# Binder steps around a strand-borne tryptophan

A tryptophan near the C-terminal end of the target gives this site its character: a broad aromatic side chain on a β-strand, with charged residues close by. The target is an antibiotic biosynthesis monooxygenase from Crocinitomicaceae, and the sequence shown may be only one domain of it. The binder is a 65-residue minibinder. Structures and binding effects alike are computed, read from a structure prediction model's scoring of the interface, and none is measured.

Target sequence: MSITRIVKMSFKPEHAAAFEAYFLTIKSKVAGQPGCRGVKLLKEKGETGVFFTYSQWDSEVDLNNYRHTETFGQIWPTVKNWFADKAGAWTVEEM

Starting binder sequence: MEYTDEEVLKIMEEIAKEEGSTVSKVRKLRAKDDNGKEGIAFLFYVGDDLYLIMFDDNNQRILKA

Predicted complex (target, then binder):
């Protein structure tokens, strides 16, 4: 069953631009993961330092497999160093 | 935080007016976090730009791709 995932990340002002630039370098690595149908970055209006990623996966198994890869293992600790607040994550379905 | 779909649609229309464009392709989404807590999100376009409105605890967040 396909799944859509949203991840909220909040950054201090001094790290928001760094995260946005970093996302450009890693977007294709995430989108190229087995079962990934794409990933988008959304930026909160008003320069708040809040971003969401929106990604689609062929299955929850594929998403979980990605979370155990070397790719994820490098990305997540890197961005976590820049957080201003705890991240949030949701699985979404169309109503 | 309580809202109605009509109230959220007005927010979308205000954004579209500011941008000189129109709202399209509105999708209402149910979001569930890892603890099973549910929320509501709306995905839509203003012109060619993708937007998300997410309700996160006490915050209404408006995001643009």
């Amino acid at each position: 069953m396909s799944i859509t995932r949203i991840v909220k990340m909040s950054f201090k002002p001094e790290h928001a631009a760094a995260f946005e630039a970093y996302f450009l370098t890693i977007k294709s690595k995430v989108a190229g993961q087995p079962g990934c149908r794409g990933v988008k970055l959304l930026k909160e209006k008003g320069e708040t330092g809040v971003f969401f990623t929106y990604s689609q996966w062929d299955s929850e198994v594929d998403l979980n497999n990605y979370r155990h890869t070397e790719t994820f293992g490098q990305i997540w600790p890197t961005v976590k160093n820049w957080f201003a607040d705890k991240a949030g994550a949701w699985t979404v379905e169309e109503m | 935080m309580e809202y109605t779909d009509e109230e959220v649609l007005k927010i979308m229309e205000e954004i579209a007016k500011e941008e000189g464009s129109t709202v399209s392709k509105v999708r209402k989404l149910r979001a569930k976090d890892d603890n099973g807590k549910e929320g509501i999100a709306f995905l839509f376009y203003v012109g060619d730009d993708l937007y998300l409105i997410m309700f996160d605890d006490n915050n209404q967040r408006i995001l643009k791709a």

The tryptophan is the target's W90. In the starting model, the binder's strand 1 runs beside the target strand that carries it, with backbone hydrogen bonds from binder K28, R30 and K32 to target M95, E93 and T91. Binder A31, D33, M54 and D56 all touch W90. At the other side of the site, binder strand 4 pairs with target K43 and K45, while binder L63 rests among target L42, F51 and F52. Each step below makes one or more substitutions in the working design, the best binder so far.

## A31L/I62R

A31L/I62R leaves the predicted hold of the binder on the target looser than in the working design, so neither substitution is kept. Position 31 is on strand 1, where alanine touches target W90; leucine keeps that contact and adds target V92. Position 62 is on strand 4, where isoleucine lies against target K45. Arginine keeps the backbone hydrogen bond to K45 but loses the side-chain contact. That lost nonpolar contact may be the cost, though the pair alone cannot show which substitution matters.

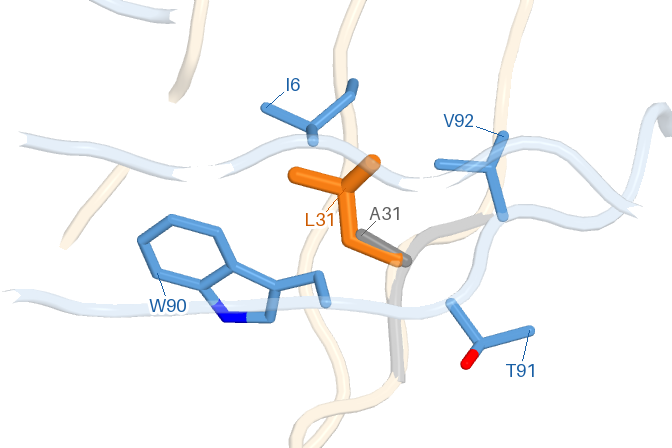
Close-up of A31L near target residues I6, W90, T91 and V92, with the old side chain in gray, the new one in orange and the target's residues in blue. These views use one predicted model apiece and draw its polar contacts as dashes; the text goes by what most predictions agree on, which may be fewer bonds.

## E18Y

The E18Y variant is a drop: it is predicted to bind the target worse than the working design. E18 sits on helix 1, at the edge of the interface, where it only grazes target K45. Tyrosine makes no lasting contact with the target. A likely reason is the loss of a negative charge near a positive lysine, although the original contact is slight. E18 stays.

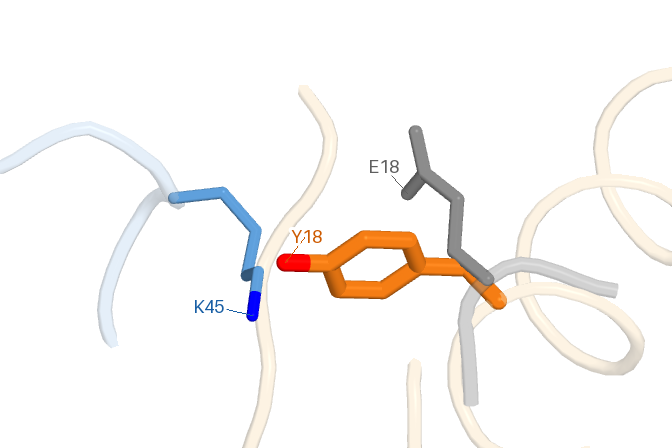
Close-up of E18Y near target residue K45.

## R61K/L63E

Our model estimates that R61K/L63E diminishes binding, and the working design is unchanged. Both positions are on strand 4. R61 starts with a salt bridge to target E44 and contacts with target V50 and F52, but also lies near the like-charged K8; lysine holds none of these partners. L63 starts among target L42, K43, E44, F51 and F52, and glutamate merely skims E44 and K45. The binder also shifts, with D34 gaining a salt bridge to target R67 while D56 loses its own to K8. Placing a charge where leucine met nonpolar side chains probably hurts, but the two effects are not separated.

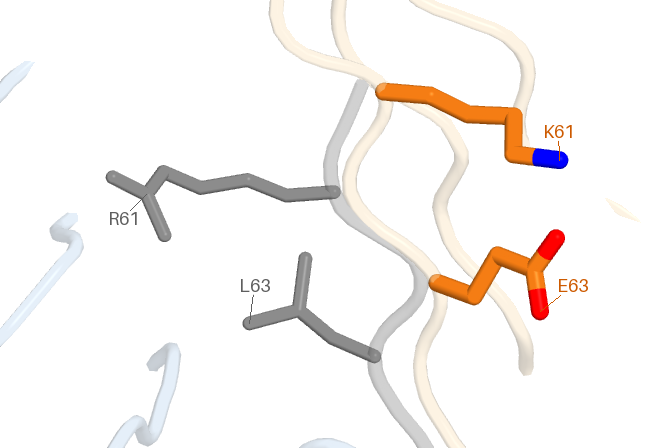
Close-up of R61K/L63E, with the old binder laid onto the new pose and no target residue close enough to be drawn.

## K28F/L29I

Here K28F/L29I is examined on strand 1. Predicted binding to the target is greatly diminished by it, and the pair is dropped. K28 begins with a backbone hydrogen bond to target M95 and side-chain contact with the same residue, while L29 lies against target E94. The model does not place the new binder reliably, so its contacts cannot be read and the cause stays open.

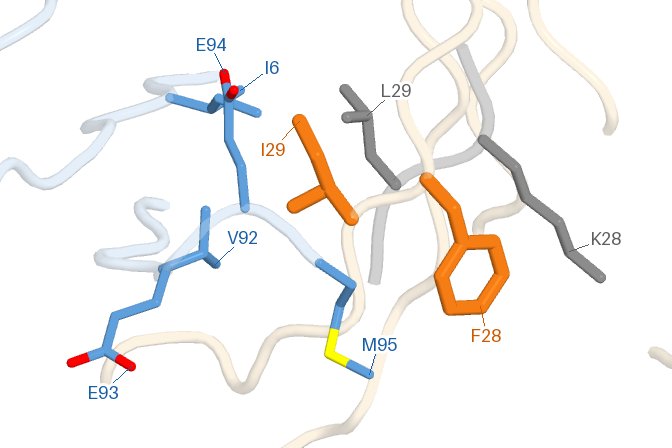
Close-up of K28F/L29I near target residues I6, V92, E93, E94 and M95.

## E18Q/R61V

The binder with E18Q/R61V is a weaker predicted hit than the working design, which carries on as before. On helix 1, glutamine grazes target K45 much as glutamate does. On strand 4, valine still touches target E44 and F52, but the salt bridge to E44 and the contact with V50 are gone. Nearby, I62 loses both its backbone hydrogen bond and its side-chain contact with K45. Valine's shorter, uncharged side chain offers the target less than arginine's, a plausible but unisolated reason.

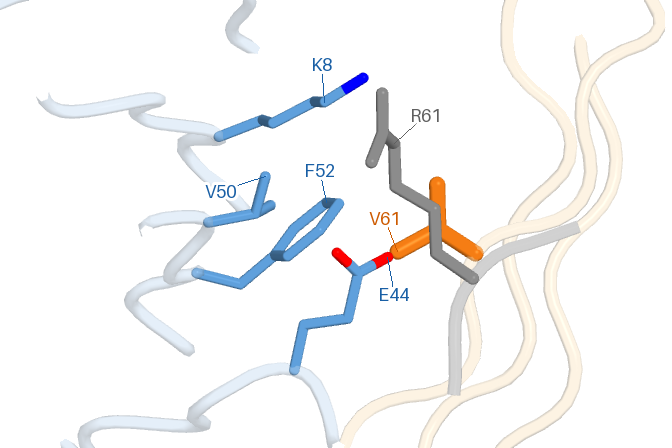
Close-up of R61V near target residues K8, E44, V50 and F52.

## I62E

Given I62E, the variant is expected to fall short of the working design in binding the target, and isoleucine is retained. This strand 4 residue keeps its backbone hydrogen bond to target K45, but glutamate loses the side-chain contact that isoleucine makes there. Binder R61 also lets go of target E44 and V50. Although glutamate's charge is opposite to lysine's, no salt bridge forms in the model; the loss of nonpolar contact is the likelier explanation.

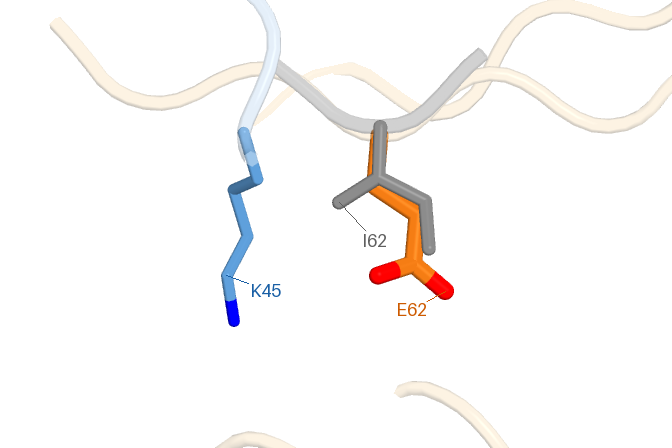
Close-up of I62E near target residue K45.

## M54F

M54F leaves the predicted hold of the binder on the target tighter than in the working design, and it is carried forward. Position 54 is on strand 3, facing target F52 and W90. Phenylalanine keeps both contacts and adds target I6. Its flat aromatic ring probably suits this nonpolar, partly aromatic patch better than methionine's flexible chain.

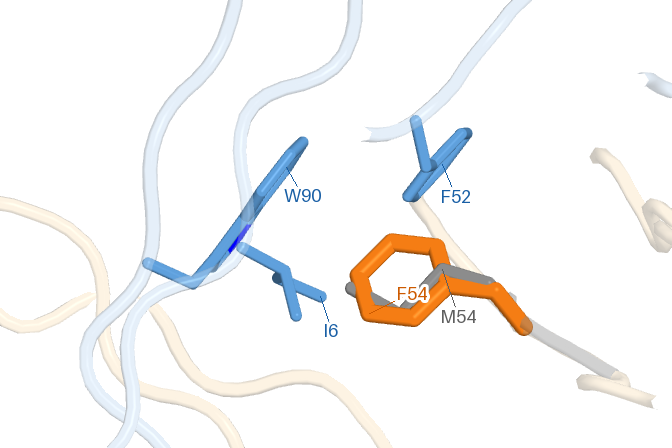
Close-up of M54F near target residues I6, F52 and W90.

## A31L

The A31L variant brings no predicted gain and no loss, so the working design keeps alanine. On strand 1, leucine holds on to target W90 and adds V92. Elsewhere, the binder gives up contacts from L29 to target E94, I40 to M95 and R61 to F52. The added nonpolar contact may simply be offset by these losses.

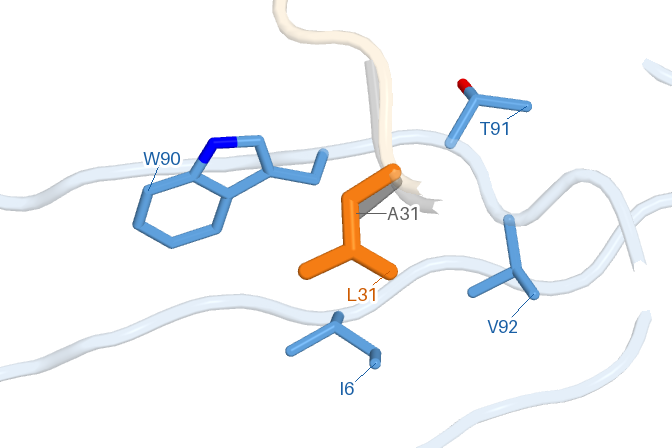
Close-up of A31L near target residues I6, W90, T91 and V92.

## K28I

Our model estimates that K28I diminishes binding, and K28 remains. On strand 1, lysine has a backbone hydrogen bond and side-chain contact with target M95; isoleucine has neither. Binder R27 gains a hydrogen bond to target Y54, but D34 loses its salt bridge to R5 and I40 its contact with M95. The shorter side chain may reach M95 less well, and the lost backbone bond suggests that the strand edge moves too.

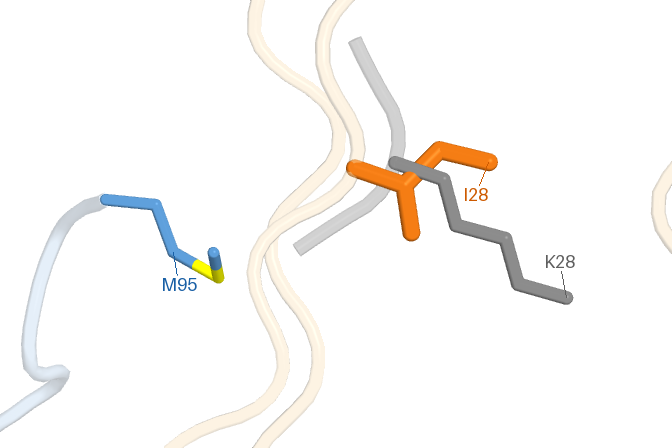
Close-up of K28I near target residue M95.

## L63N

Here L63N is examined by itself, on strand 4. Predicted binding to the target is greatly diminished by it, and leucine stays. Of leucine's contacts with target L42, K43, E44, F51 and F52, asparagine retains only F52. Binder F54 loses F52, and D56 loses its salt bridge to K8. New salt bridges from binder E19 to target K45 and D34 to R67 do not make up for this. A small polar side chain is probably a poor replacement for leucine in this largely nonpolar pocket.

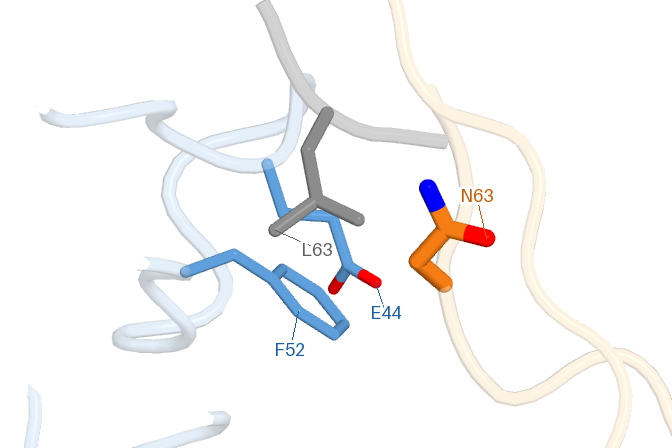
Close-up of L63N near target residues E44 and F52, with the old binder laid onto the new pose.

## R61Y

The binder with R61Y is a stronger predicted hit than the working design and replaces it. On strand 4, arginine has a salt bridge to target E44 and touches V50 and F52, with its positive charge close to that of K8. Tyrosine gives up E44, keeps V50 and F52, and gains both contact and a hydrogen bond with K8. Removing the like charge while keeping a large side chain that can also hydrogen-bond is a likely reason for the gain.

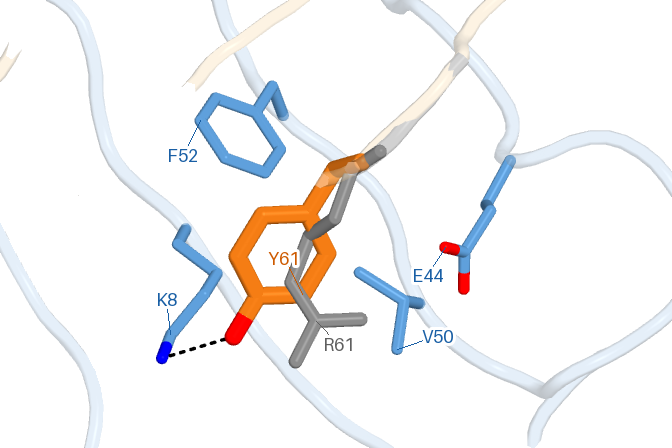
Close-up of R61Y near target residues K8, E44, V50 and F52.

## K32E

Given K32E, the variant is expected to equal the working design in binding the target, so lysine is kept. The residue is on strand 1, and its one listed contact is a backbone hydrogen bond to target T91. Glutamate preserves it. Since the backbone makes this bond, the change of side chain may matter little.

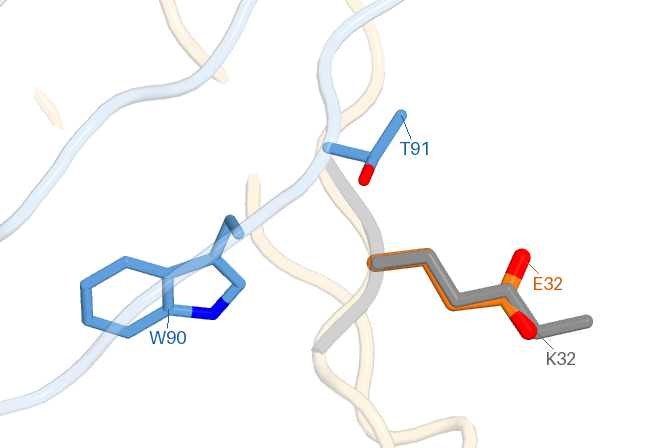
Close-up of K32E near target residues W90 and T91.

## R27K/D56E

R27K/D56E leaves the predicted hold of the binder on the target as it was, and neither substitution is adopted. On strand 1, R27 has a salt bridge to target E94; lysine stays against E94 without that bridge. On strand 3, D56 sits loosely by target K8 and W90, and glutamate settles against W90. Both substitutions conserve charge, which may explain the small effect.

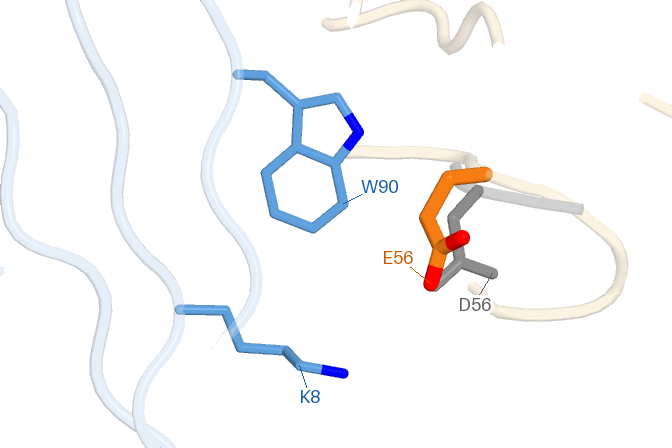
Close-up of D56E near target residues K8 and W90.

## A31M

The A31M variant is a drop, predicted to bind the target worse, and alanine stays. Methionine on strand 1 touches target I6, V92 and W90, where alanine touches W90 alone. K32 also gains a salt bridge to target E93. However, R27 loses its bridge to E94, F54 its contact with I6, and Y61 its contact with F52. The longer side chain possibly competes with F54 for space at I6.

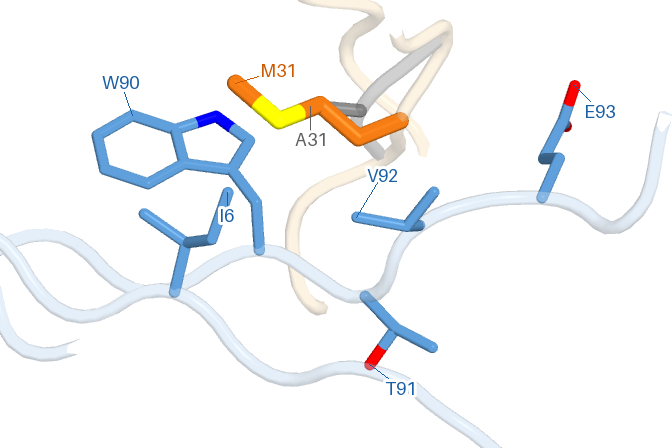
Close-up of A31M near target residues I6, W90, T91, V92 and E93.

## D56E

Our model estimates that D56E alone does not change binding, and aspartate remains. On strand 3, glutamate forms a salt bridge to target K8 and rests against W90, contacts that are only marginal for aspartate in this working design. Binder E18 loses a salt bridge to target K45. One ionic contact gained and another lost may roughly cancel.

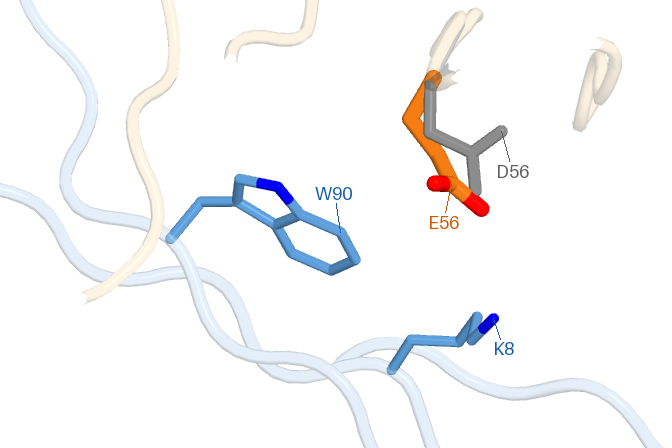
Close-up of D56E near target residues K8 and W90.

## A31R/L50Q

Here A31R/L50Q is examined. Predicted binding to the target is greatly diminished by it, and the working design stands. On strand 1, arginine still touches target W90. On strand 3, glutamine exchanges leucine's nonpolar contact with target K40 for a hydrogen bond. Binder D33 loses W90. These modest contact changes do not account for so large a drop, and the pair hides which substitution is responsible.

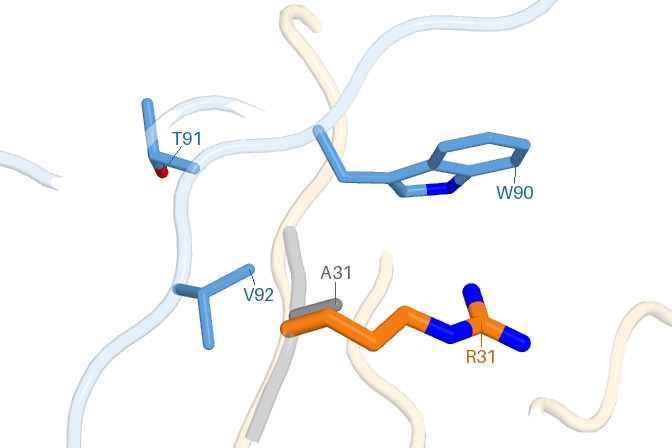
Close-up of A31R near target residues W90, T91 and V92.

## E38I/G39A

The binder with E38I/G39A is a stronger predicted hit than the working design, and both substitutions are carried forward. Neither strand 2 residue has a lasting target contact beforehand. Now I38 lightly meets target E93 and A39 rests against W90. Binder A31 also reaches V92, and K32 gains a salt bridge to E93, while L63 loses F51. Alanine's extra methyl group probably adds useful nonpolar contact at W90, but the pair shares the credit.

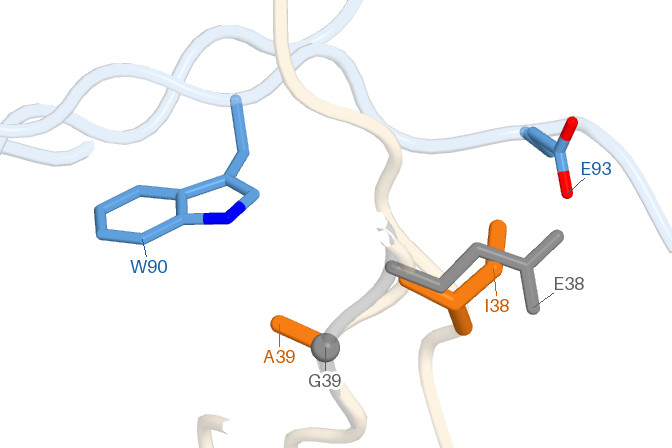
Close-up of E38I/G39A near target residues W90 and E93.

## K32H/A39S

Given K32H/A39S, the variant is expected to fall short of the working design in binding the target, and both substitutions are dropped. On strand 1, histidine keeps the backbone hydrogen bond to target T91 but loses lysine's salt bridge to E93. On strand 2, serine has a fainter contact with W90 than alanine. R27 and L29 regain E94, yet F54 loses I6 and D33 loses W90. Weaker charge pairing and a more polar residue beside W90 may both contribute.

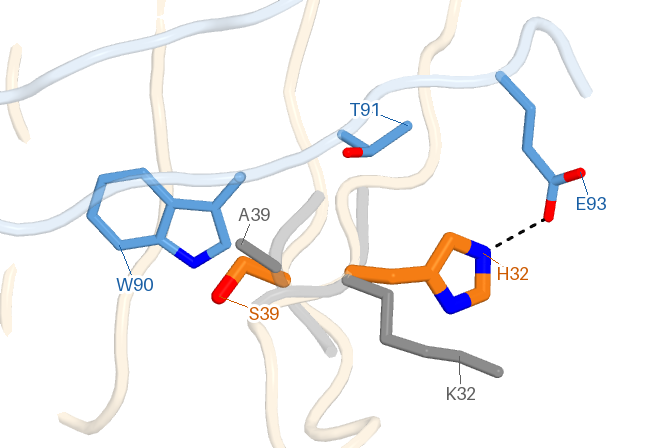
Close-up of K32H/A39S near target residues W90, T91 and E93.

## The final design

The overall best is the working design with M54F, R61Y, E38I and G39A. It is predicted to bind far better than the starting binder.

Final binder sequence: MEYTDEEVLKIMEEIAKEEGSTVSKVRKLRAKDDNGKIAIAFLFYVGDDLYLIFFDDNNQYILKA

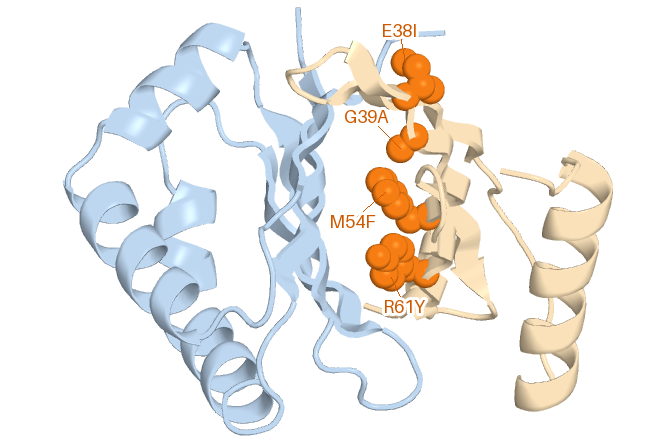
The whole final complex, with the target in pale blue, the binder in pale orange and the side chains that differ from the start as orange spheres.

## What this target wants from a binder

The predictions favor a nonpolar, partly aromatic surface over target I6, F52 and W90. Phenylalanine at binder position 54 serves it well. Leucine at 63 matters greatly: asparagine is far worse, and glutamate also loses, though alongside R61K. Position 62 favors isoleucine against K45; glutamate fails alone, and arginine fails in a pair.

Beside target K8, tyrosine is the best residue tried at position 61. Lysine and valine fare worse there, but each comes with another substitution. An acid at 56 complements K8, with aspartate and glutamate predicted to be about equal.

Near W90, position 31 favors a modest nonpolar side chain: alanine and leucine are level, methionine is worse, and arginine appears only in a losing pair. Alanine at 39 looks useful, but its gain is shared with I38. Lysine at 32 can pair with E93, though glutamate is tolerated before that salt bridge appears.

At the edges, the predictions favor keeping K28 over isoleucine and E18 over tyrosine. The main things to avoid are polar replacements for L63, loss of the nonpolar side chain at 62, and a long side chain at 31.